# Nanobody mutations against adenosyl-chloride synthase

The target is adenosyl-chloride synthase from Thermotogae.

Target sequence: MIAFMSDWGYDSYYVGVAKAVIRSITKEEIIDITHNIDHFNIRMGAHILLRASIDFPKDTIFLCVVDPSVGTSRKAIAMRTKNGMTFVGPDNGLFTFVAEKYGVHEIRELDNKKYYYGHSTTFHGRDIFAAVAAHLANGLELSRVGSLLMNYEVLRYRKSHIKGNSIIGEVAFYDHFGNMETNIPEQLLKAVNPNEGEKILIKYGKNEFGATFGKTYFDVRPGEILVHIDSSGFIEIAVNEGSAKSLIKAREGELIEIVPNKME

Starting nanobody, numbered sequentially along the chain: EVQLVESGGGVVQPGRSLRLSCAASGFSIEYYRMHWVRQAPGKGLEWIGNIMGSNLKLYNPSLKSLVTISRDDSTNTLYLQMNSLRAEDTAIYYCARESYSGDYLDYWGKGTLVTVSS

Folding the sequences together gives this model.
Amino acid sequence: MIAFMSDWGYDSYYVGVAKAVIRSITKEEIIDITHNIDHFNIRMGAHILLRASIDFPKDTIFLCVVDPSVGTSRKAIAMRTKNGMTFVGPDNGLFTFVAEKYGVHEIRELDNKKYYYGHSTTFHGRDIFAAVAAHLANGLELSRVGSLLMNYEVLRYRKSHIKGNSIIGEVAFYDHFGNMETNIPEQLLKAVNPNEGEKILIKYGKNEFGATFGKTYFDVRPGEILVHIDSSGFIEIAVNEGSAKSLIKAREGELIEIVPNKME
Amino acid sequence: EVQLVESGGGVVQPGRSLRLSCAASGFSIEYYRMHWVRQAPGKGLEWIGNIMGSNLKLYNPSLKSLVTISRDDSTNTLYLQMNSLRAEDTAIYYCARESYSGDYLDYWGKGTLVTVSS
Repeated sequence: MIAFMSDWGYDSYYVGVAKAVIRSITKEEIIDITHNIDHFNIRMGAHILLRASIDFPKDTIFLCVVDPSVGTSRKAIAMRTKNGMTFVGPDNGLFTFVAEKYGVHEIRELDNKKYYYGHSTTFHGRDIFAAVAAHLANGLELSRVGSLLMNYEVLRYRKSHIKGNSIIGEVAFYDHFGNMETNIPEQLLKAVNPNEGEKILIKYGKNEFGATFGKTYFDVRPGEILVHIDSSGFIEIAVNEGSAKSLIKAREGELIEIVPNKME
Repeated sequence: EVQLVESGGGVVQPGRSLRLSCAASGFSIEYYRMHWVRQAPGKGLEWIGNIMGSNLKLYNPSLKSLVTISRDDSTNTLYLQMNSLRAEDTAIYYCARESYSGDYLDYWGKGTLVTVSS
């Protein structure tokens, strides 16, 4: 199957024409992950790709296009991970987190024009990425798509960790409701072991915000901050009837600190 | 205290392989980008490569087919595998930790000498 993710928007005809090119090459199923990645937001795309990939079969071809640098020196690549998944898209750090999770088996530059769509180079998403993804889904050997690469672009990020009695992590992205998604897995929160309803502290720069650890908005009043584990197993920071983005104002890629239970 | 201790150096014949170890203490290597760097006699420092986590590996392009970096989190140890050694690979080999902010290498080992000689 082909799993398709982009920043093009569902209302763009680009999604439709890319799918038409795929269908002209292969009968494989196309499943949309999302097309609502914020425009040019590679970090958001990388995080969402990681979270989505967990539920896909290991023989999936991921077509991923978040490409602020189209028409520059950035390479077009296919990355095969050790678990058998293949990721097709720009070499701009988009594959950082899936590379770490699954391990890299082989990377090819998509420089064999035999597998492009037509003679065009004006729309890399259709002409290069979609076309090559479709050939790979049809069983094309990875080595045929182009030259072997030894390195790839890696996003600079800071891995979440325990620091003393607190948890340090990054803002991964904001969802449509302004909830803050973090790179903090639930295992780190469990290591500090707050009780449901427990008051905790969120630090961002010089600012501190009181919050409650809990499972649902029933644990907080309107305007209060809830810290909970989202459906993908990461810590989410939400505001009951409000926006964590607007209240906390931390930017994506910036650090936050979660300080469990201050003794009263 | 943070310490890095390299081992596995020595005299080795050309064409052979050698594996260097870097034992880390005082921190978990899992959470830091770790580097290998070497210095040949009379030359400056040459970056070999780095690893972040288990799988995010980058290499000096001039060495990429000759070296492999790995780590074992259970023993808190960083490794450098070197293959098809040549006389020009004679150097002191260092492991180093990148600061959490990523701005510089904040801790270095004392190095282990590798001499490639018949």

All structures and binding effects described here are computed predictions, not measurements.

## Design 1

Q: What do Leu56 to Ile in CDR2 and Gly102 to Ser in CDR3 do to the nanobody's binding?

A: Together they enhance predicted binding, and both carry forward. Ile56 keeps leucine's contacts with target Thr96, Glu100 and Tyr157, but trades Ala99 and Tyr152 for Val154. Ser102 retains glycine's backbone hydrogen bond to target Arg156. Isoleucine branches closer to the backbone and may fit this patch better, though neither mutation can be credited alone.

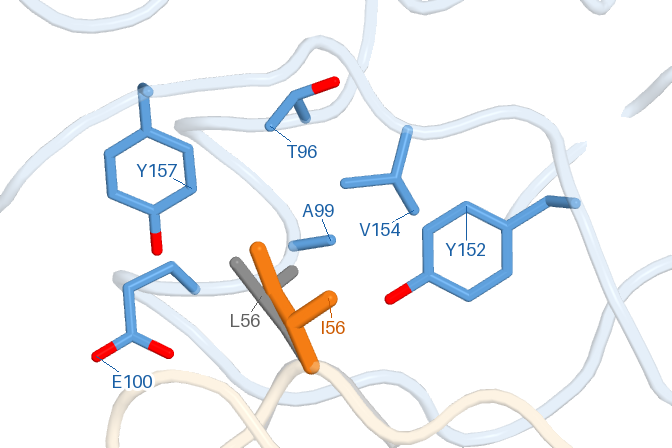
Leu56 to Ile, with the old side chain gray, the new one orange, and target Thr96, Ala99, Glu100, Tyr152, Val154 and Tyr157 blue. The close-ups each come from a single predicted structure, whose polar contacts are dashed; the description keeps to bonds found in a majority of the models.

## Design 2

Q: Does the Glu98 to Tyr variant hold the target more tightly than the best design so far?

A: Seemingly not; its predicted grip loosens sharply, so Glu98 stays. This CDR3 glutamate forms a salt bridge with target Arg156. Tyrosine removes the charge and adds a bulky ring. Either could be responsible, but the variant cannot be placed reliably on the target.

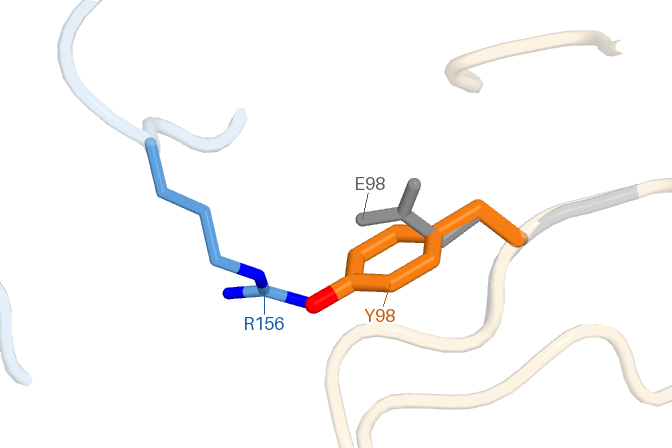
Glu98 to Tyr beside target Arg156, overlaid on the earlier design's pose.

## Design 3

Q: Is Ser102 to Gln likely to reinforce the interaction?

A: No, the predicted interaction is left much as it is, and Ser102 stays. Serine's backbone hydrogen bonds to target Arg156, whereas glutamine only grazes that residue. This suggests that the bond at binder position 102 is dispensable.

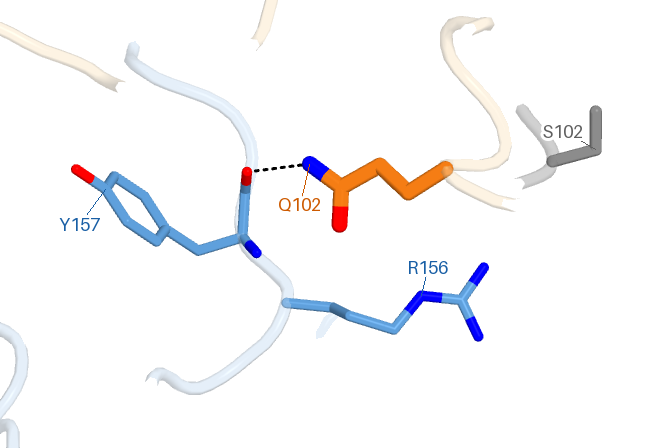
Ser102 to Gln near target Arg156 and Tyr157, with the old binder overlaid on the new pose.

## Design 4

Q: Can the Ser102 to Trp variant out-bind the best design so far?

A: No, it roughly ties in the prediction and is set aside. Trp102 gives up the backbone bond and only brushes target Arg156, while binder Asp103 gains a salt bridge to that arginine. Binder Tyr100 loses its hydrogen bond to the backbone of target Lys159 and its packing against His161 and Ile168. These shifts may offset one another.

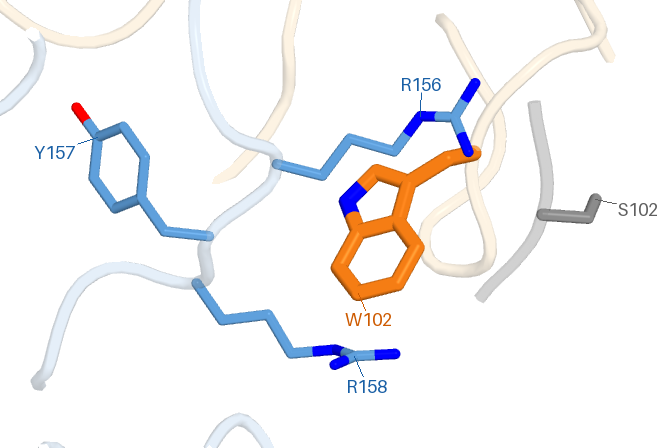
Ser102 to Trp near target Arg156, Tyr157 and Arg158, with the old binder overlaid on the new pose.

## Design 5

Q: Does Asn55 to Gly promote or disrupt association with the target?

A: Predicted association is severely disrupted, so Asn55 stays. This CDR2 asparagine rests against target Glu100 and Gly103. Its backbone hydrogen bonds to Glu100, and it also bonds to that residue's backbone. The glycine variant has no dependable modelled position, plausibly because it lacks the amide side chain and makes the loop more flexible.

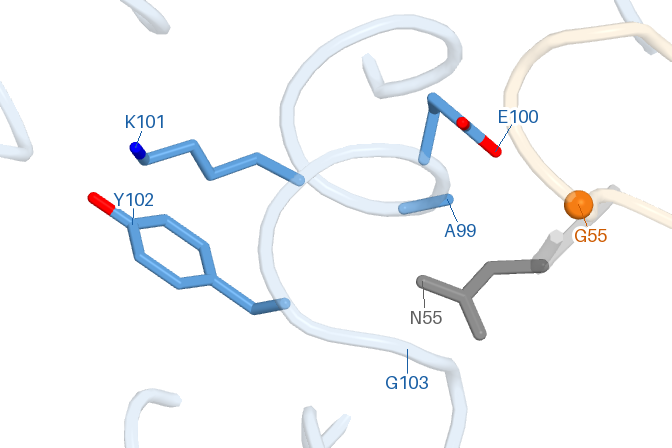
Asn55 to Gly beside target Ala99 through Gly103, overlaid on the earlier design's pose.

## Design 6

Q: If we introduce Arg33 to Asn and Ile56 to Ala, should we expect the binder to improve?

A: No, expect a steep decline; neither mutation is kept. Arg33 in CDR1 only skims target Val154, Leu155 and Tyr157, while Ile56 nestles against Thr96, Glu100, Val154 and Tyr157. Alanine may be too small to fill that space. However, the pair yields no trustworthy structure, and losing the arginine could also matter.

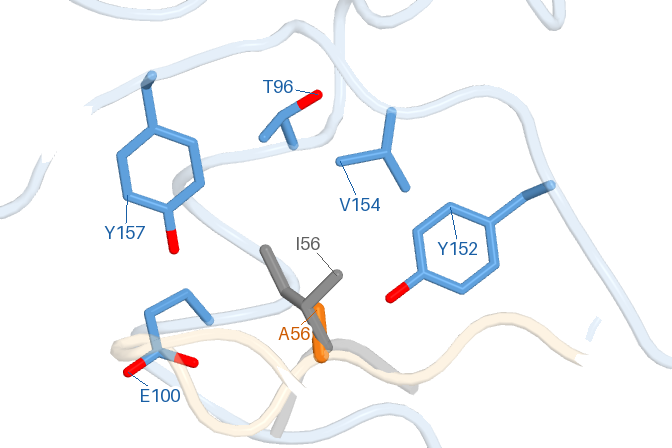
Ile56 to Ala among target Thr96, Glu100, Tyr152, Val154 and Tyr157, overlaid on the earlier design's pose.

## Design 7

Q: What does Asp103 to Gly, in the binder's CDR3, do to binding?

A: It enhances predicted binding and joins the best design so far. Aspartate lies against target Arg156, which glycine hardly reaches. Binder Arg33 gains packing against target Val154. Meanwhile, binder Glu98 loses its salt bridge to Arg156, and binder Tyr100 loses its bond to the Lys159 backbone and its packing against His161.

These contacts do not readily explain the gain, although glycine may let the loop settle with less strain. The result also suggests that the decline with Glu98 to Tyr involves more than a lost salt bridge.

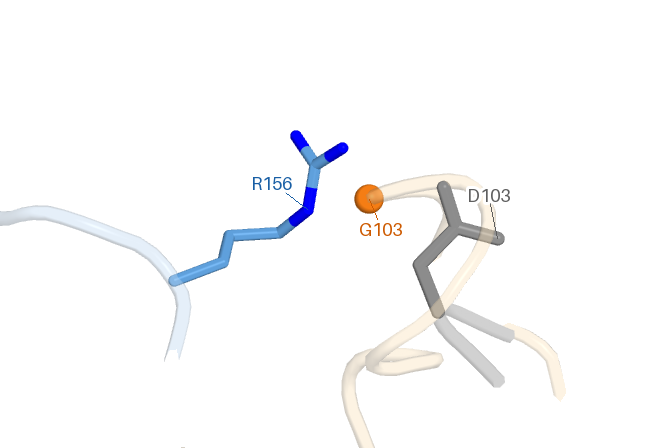
Asp103 to Gly beside target Arg156.

## Design 8

Q: With Gly103 now in the binder, does the Asn55 to Gly variant hold on more tightly?

A: Seemingly not; its computed grip again loosens greatly, and Asn55 remains. The asparagine still hydrogen bonds with target Glu100 and sits against target Gly103, whereas the variant's placement is uncertain. The altered CDR3 apparently cannot make up for this CDR2 anchor.

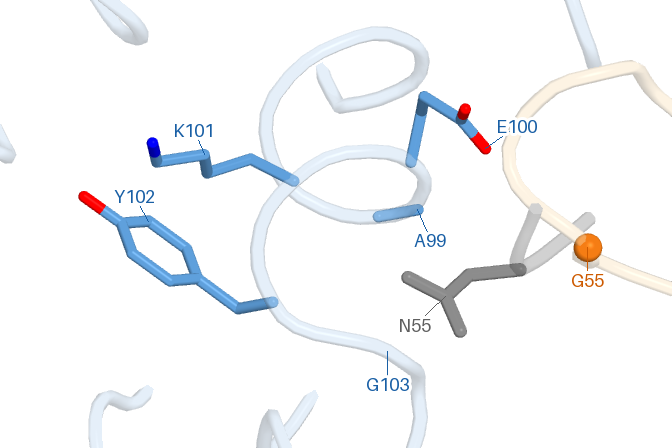
Asn55 to Gly near target Ala99 through Gly103, superimposed on the earlier design's pose.

## Design 9

Q: Is the interaction likely to be reinforced by Tyr31 to Leu?

A: Yes, it is predicted to be reinforced, and Leu31 carries forward. Both side chains at this CDR1 position lean on target Lys159 and His161, so the contacts alone do not explain the difference. The smaller, nonpolar leucine may fit more comfortably against the lysine's hydrocarbon stem and the histidine ring.

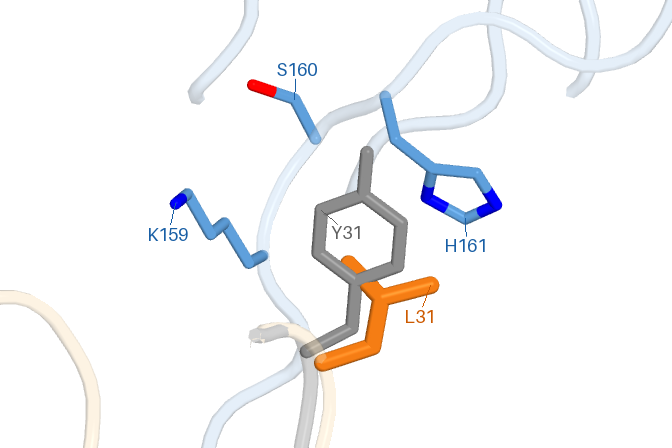
Tyr31 to Leu beside target Lys159, Ser160 and His161.

## Design 10

Q: Can a variant with Leu31 to Tyr and Ile56 to Leu out-bind the best design so far?

A: No, it is predicted to fall short, and both reversions are dropped. Tyr31 keeps the contacts with target Lys159 and His161. Leu56 reaches target Ala99, Tyr152 and Tyr157 but leaves Val154. Binder Arg33 also loses its packing against Val154, and binder Ser101 loses a backbone hydrogen bond to target Arg156. Design 9 suggests that Tyr31 could account for the decline, so the separate effect of Leu56 remains unresolved.

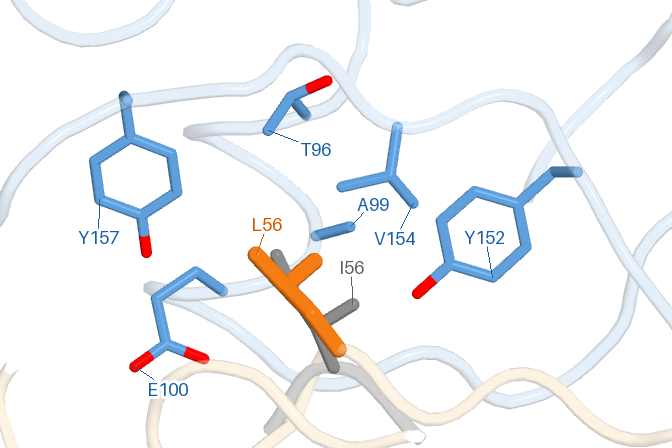
Ile56 to Leu among target Thr96, Ala99, Glu100, Tyr152, Val154 and Tyr157.

## Design 11

Q: Do Leu31 to Asn and Met52 to Phe promote or disrupt association?

A: Modelled association is strongly disrupted, and neither is kept. Asn31 still meets target His161 but loses Lys159. In CDR2, Phe52 lies against target Tyr157 as methionine does, while binder Arg33 loses its packing against target Val154. A polar residue may serve position 31 poorly, or a rigid ring may fit worse than flexible methionine; this design cannot separate the two.

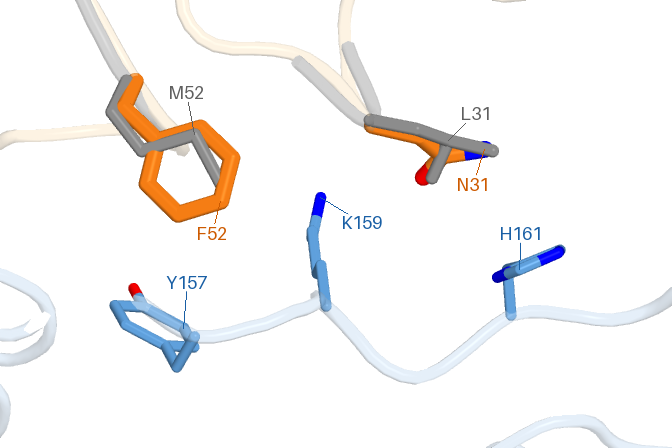
Met52 to Phe and Leu31 to Asn near target Tyr157, Lys159 and His161.

## Design 12

Q: If we introduce Glu30 to Met, should we expect an improvement?

A: No, expect a large decline, so Glu30 stays. This CDR1 glutamate forms a salt bridge with target Lys159. Methionine has similar reach but no charge, and its variant gives no reliable complex. The missing charge pair is a likely cause.

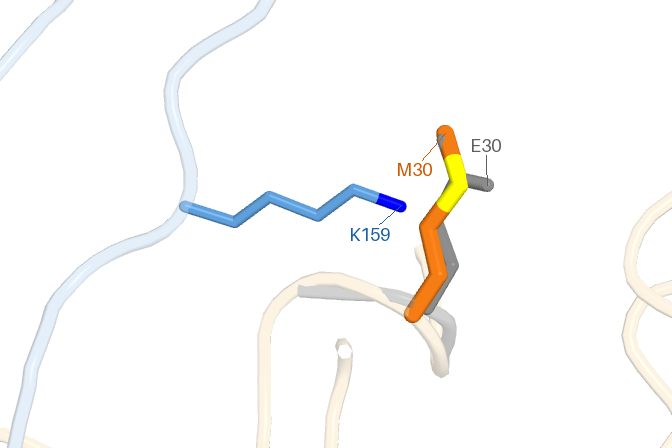
Glu30 to Met beside target Lys159, overlaid on the earlier design's pose.

## Design 13

Q: What does Asn55 to Tyr do to binding?

A: It greatly impairs predicted binding and is discarded. Asparagine fits against target Glu100 and Gly103, but the tyrosine variant cannot be positioned with confidence. Since both tiny glycine and bulky tyrosine fare badly, the site probably depends on asparagine's size and hydrogen bonding geometry.

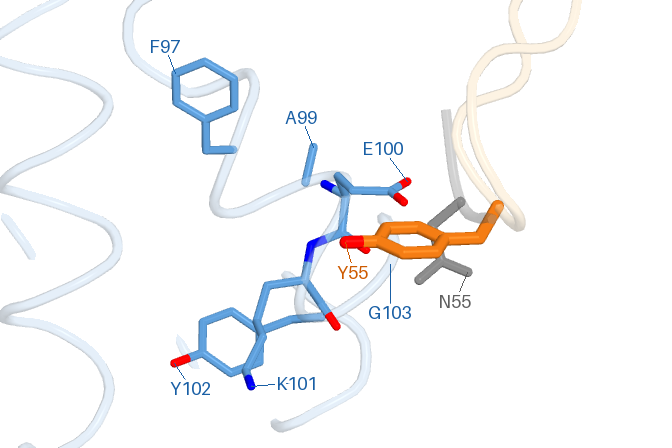
Asn55 to Tyr near target Phe97 and Ala99 through Gly103, overlaid on the earlier design's pose.

## Design 14

Q: Does the Glu30 to Asn variant hold the target more tightly?

A: Seemingly not; its predicted grip is far weaker, and Glu30 is retained. Asparagine can hydrogen bond but cannot replace the salt bridge to target Lys159, and no convincing bound arrangement emerges. Together with the methionine result, this points to a need for negative charge here.

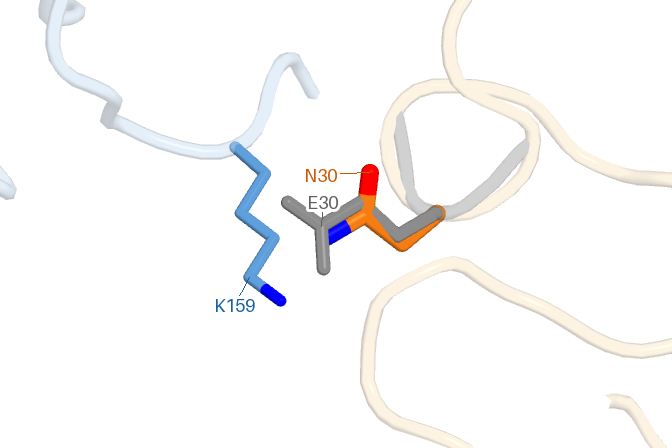
Glu30 to Asn beside target Lys159, overlaid on the earlier design's pose.

## What the predictions favor

The best overall is Design 9, which carries Tyr31 to Leu, Leu56 to Ile, Gly102 to Ser and Asp103 to Gly. It is predicted to bind far better than the start, and its interface is modelled with moderate confidence.

Final sequence: EVQLVESGGGVVQPGRSLRLSCAASGFSIELYRMHWVRQAPGKGLEWIGNIMGSNIKLYNPSLKSLVTISRDDSTNTLYLQMNSLRAEDTAIYYCARESYSSGYLDYWGKGTLVTVSS

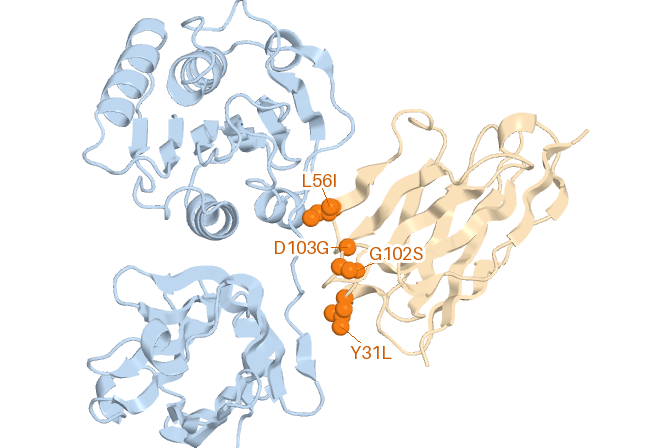
The whole final complex, with the target pale blue, the binder pale orange and side chains that differ from the start shown as orange spheres.

In CDR1, the predictions favor a negatively charged Glu30 opposite target Lys159, and a nonpolar Leu31 against Lys159 and His161. In CDR2, they favor the compact amide of Asn55 at target Glu100. Hydrophobic Met52 and Ile56, along with Arg33, cover the patch around target Val154 and Tyr157, though their support comes only from paired mutations.

In CDR3, position 102 tolerates serine, glutamine or tryptophan, and glycine is preferred to aspartate at 103. Binder Tyr100 and Ser101 hold target Arg156 through backbone hydrogen bonds, and Tyr100 also bonds to target Glu170 and Gly253. Binder Leu58, Tyr59 and Lys64 add contacts around target Met150 and Asn151. Like Tyr100 and Ser101, they are untested by mutation.

The predictions argue against neutral replacements for binder Glu30, glycine or tyrosine at 55, and tyrosine at 98. They also disfavor pairing Asn33 with Ala56, or Asn31 with Phe52.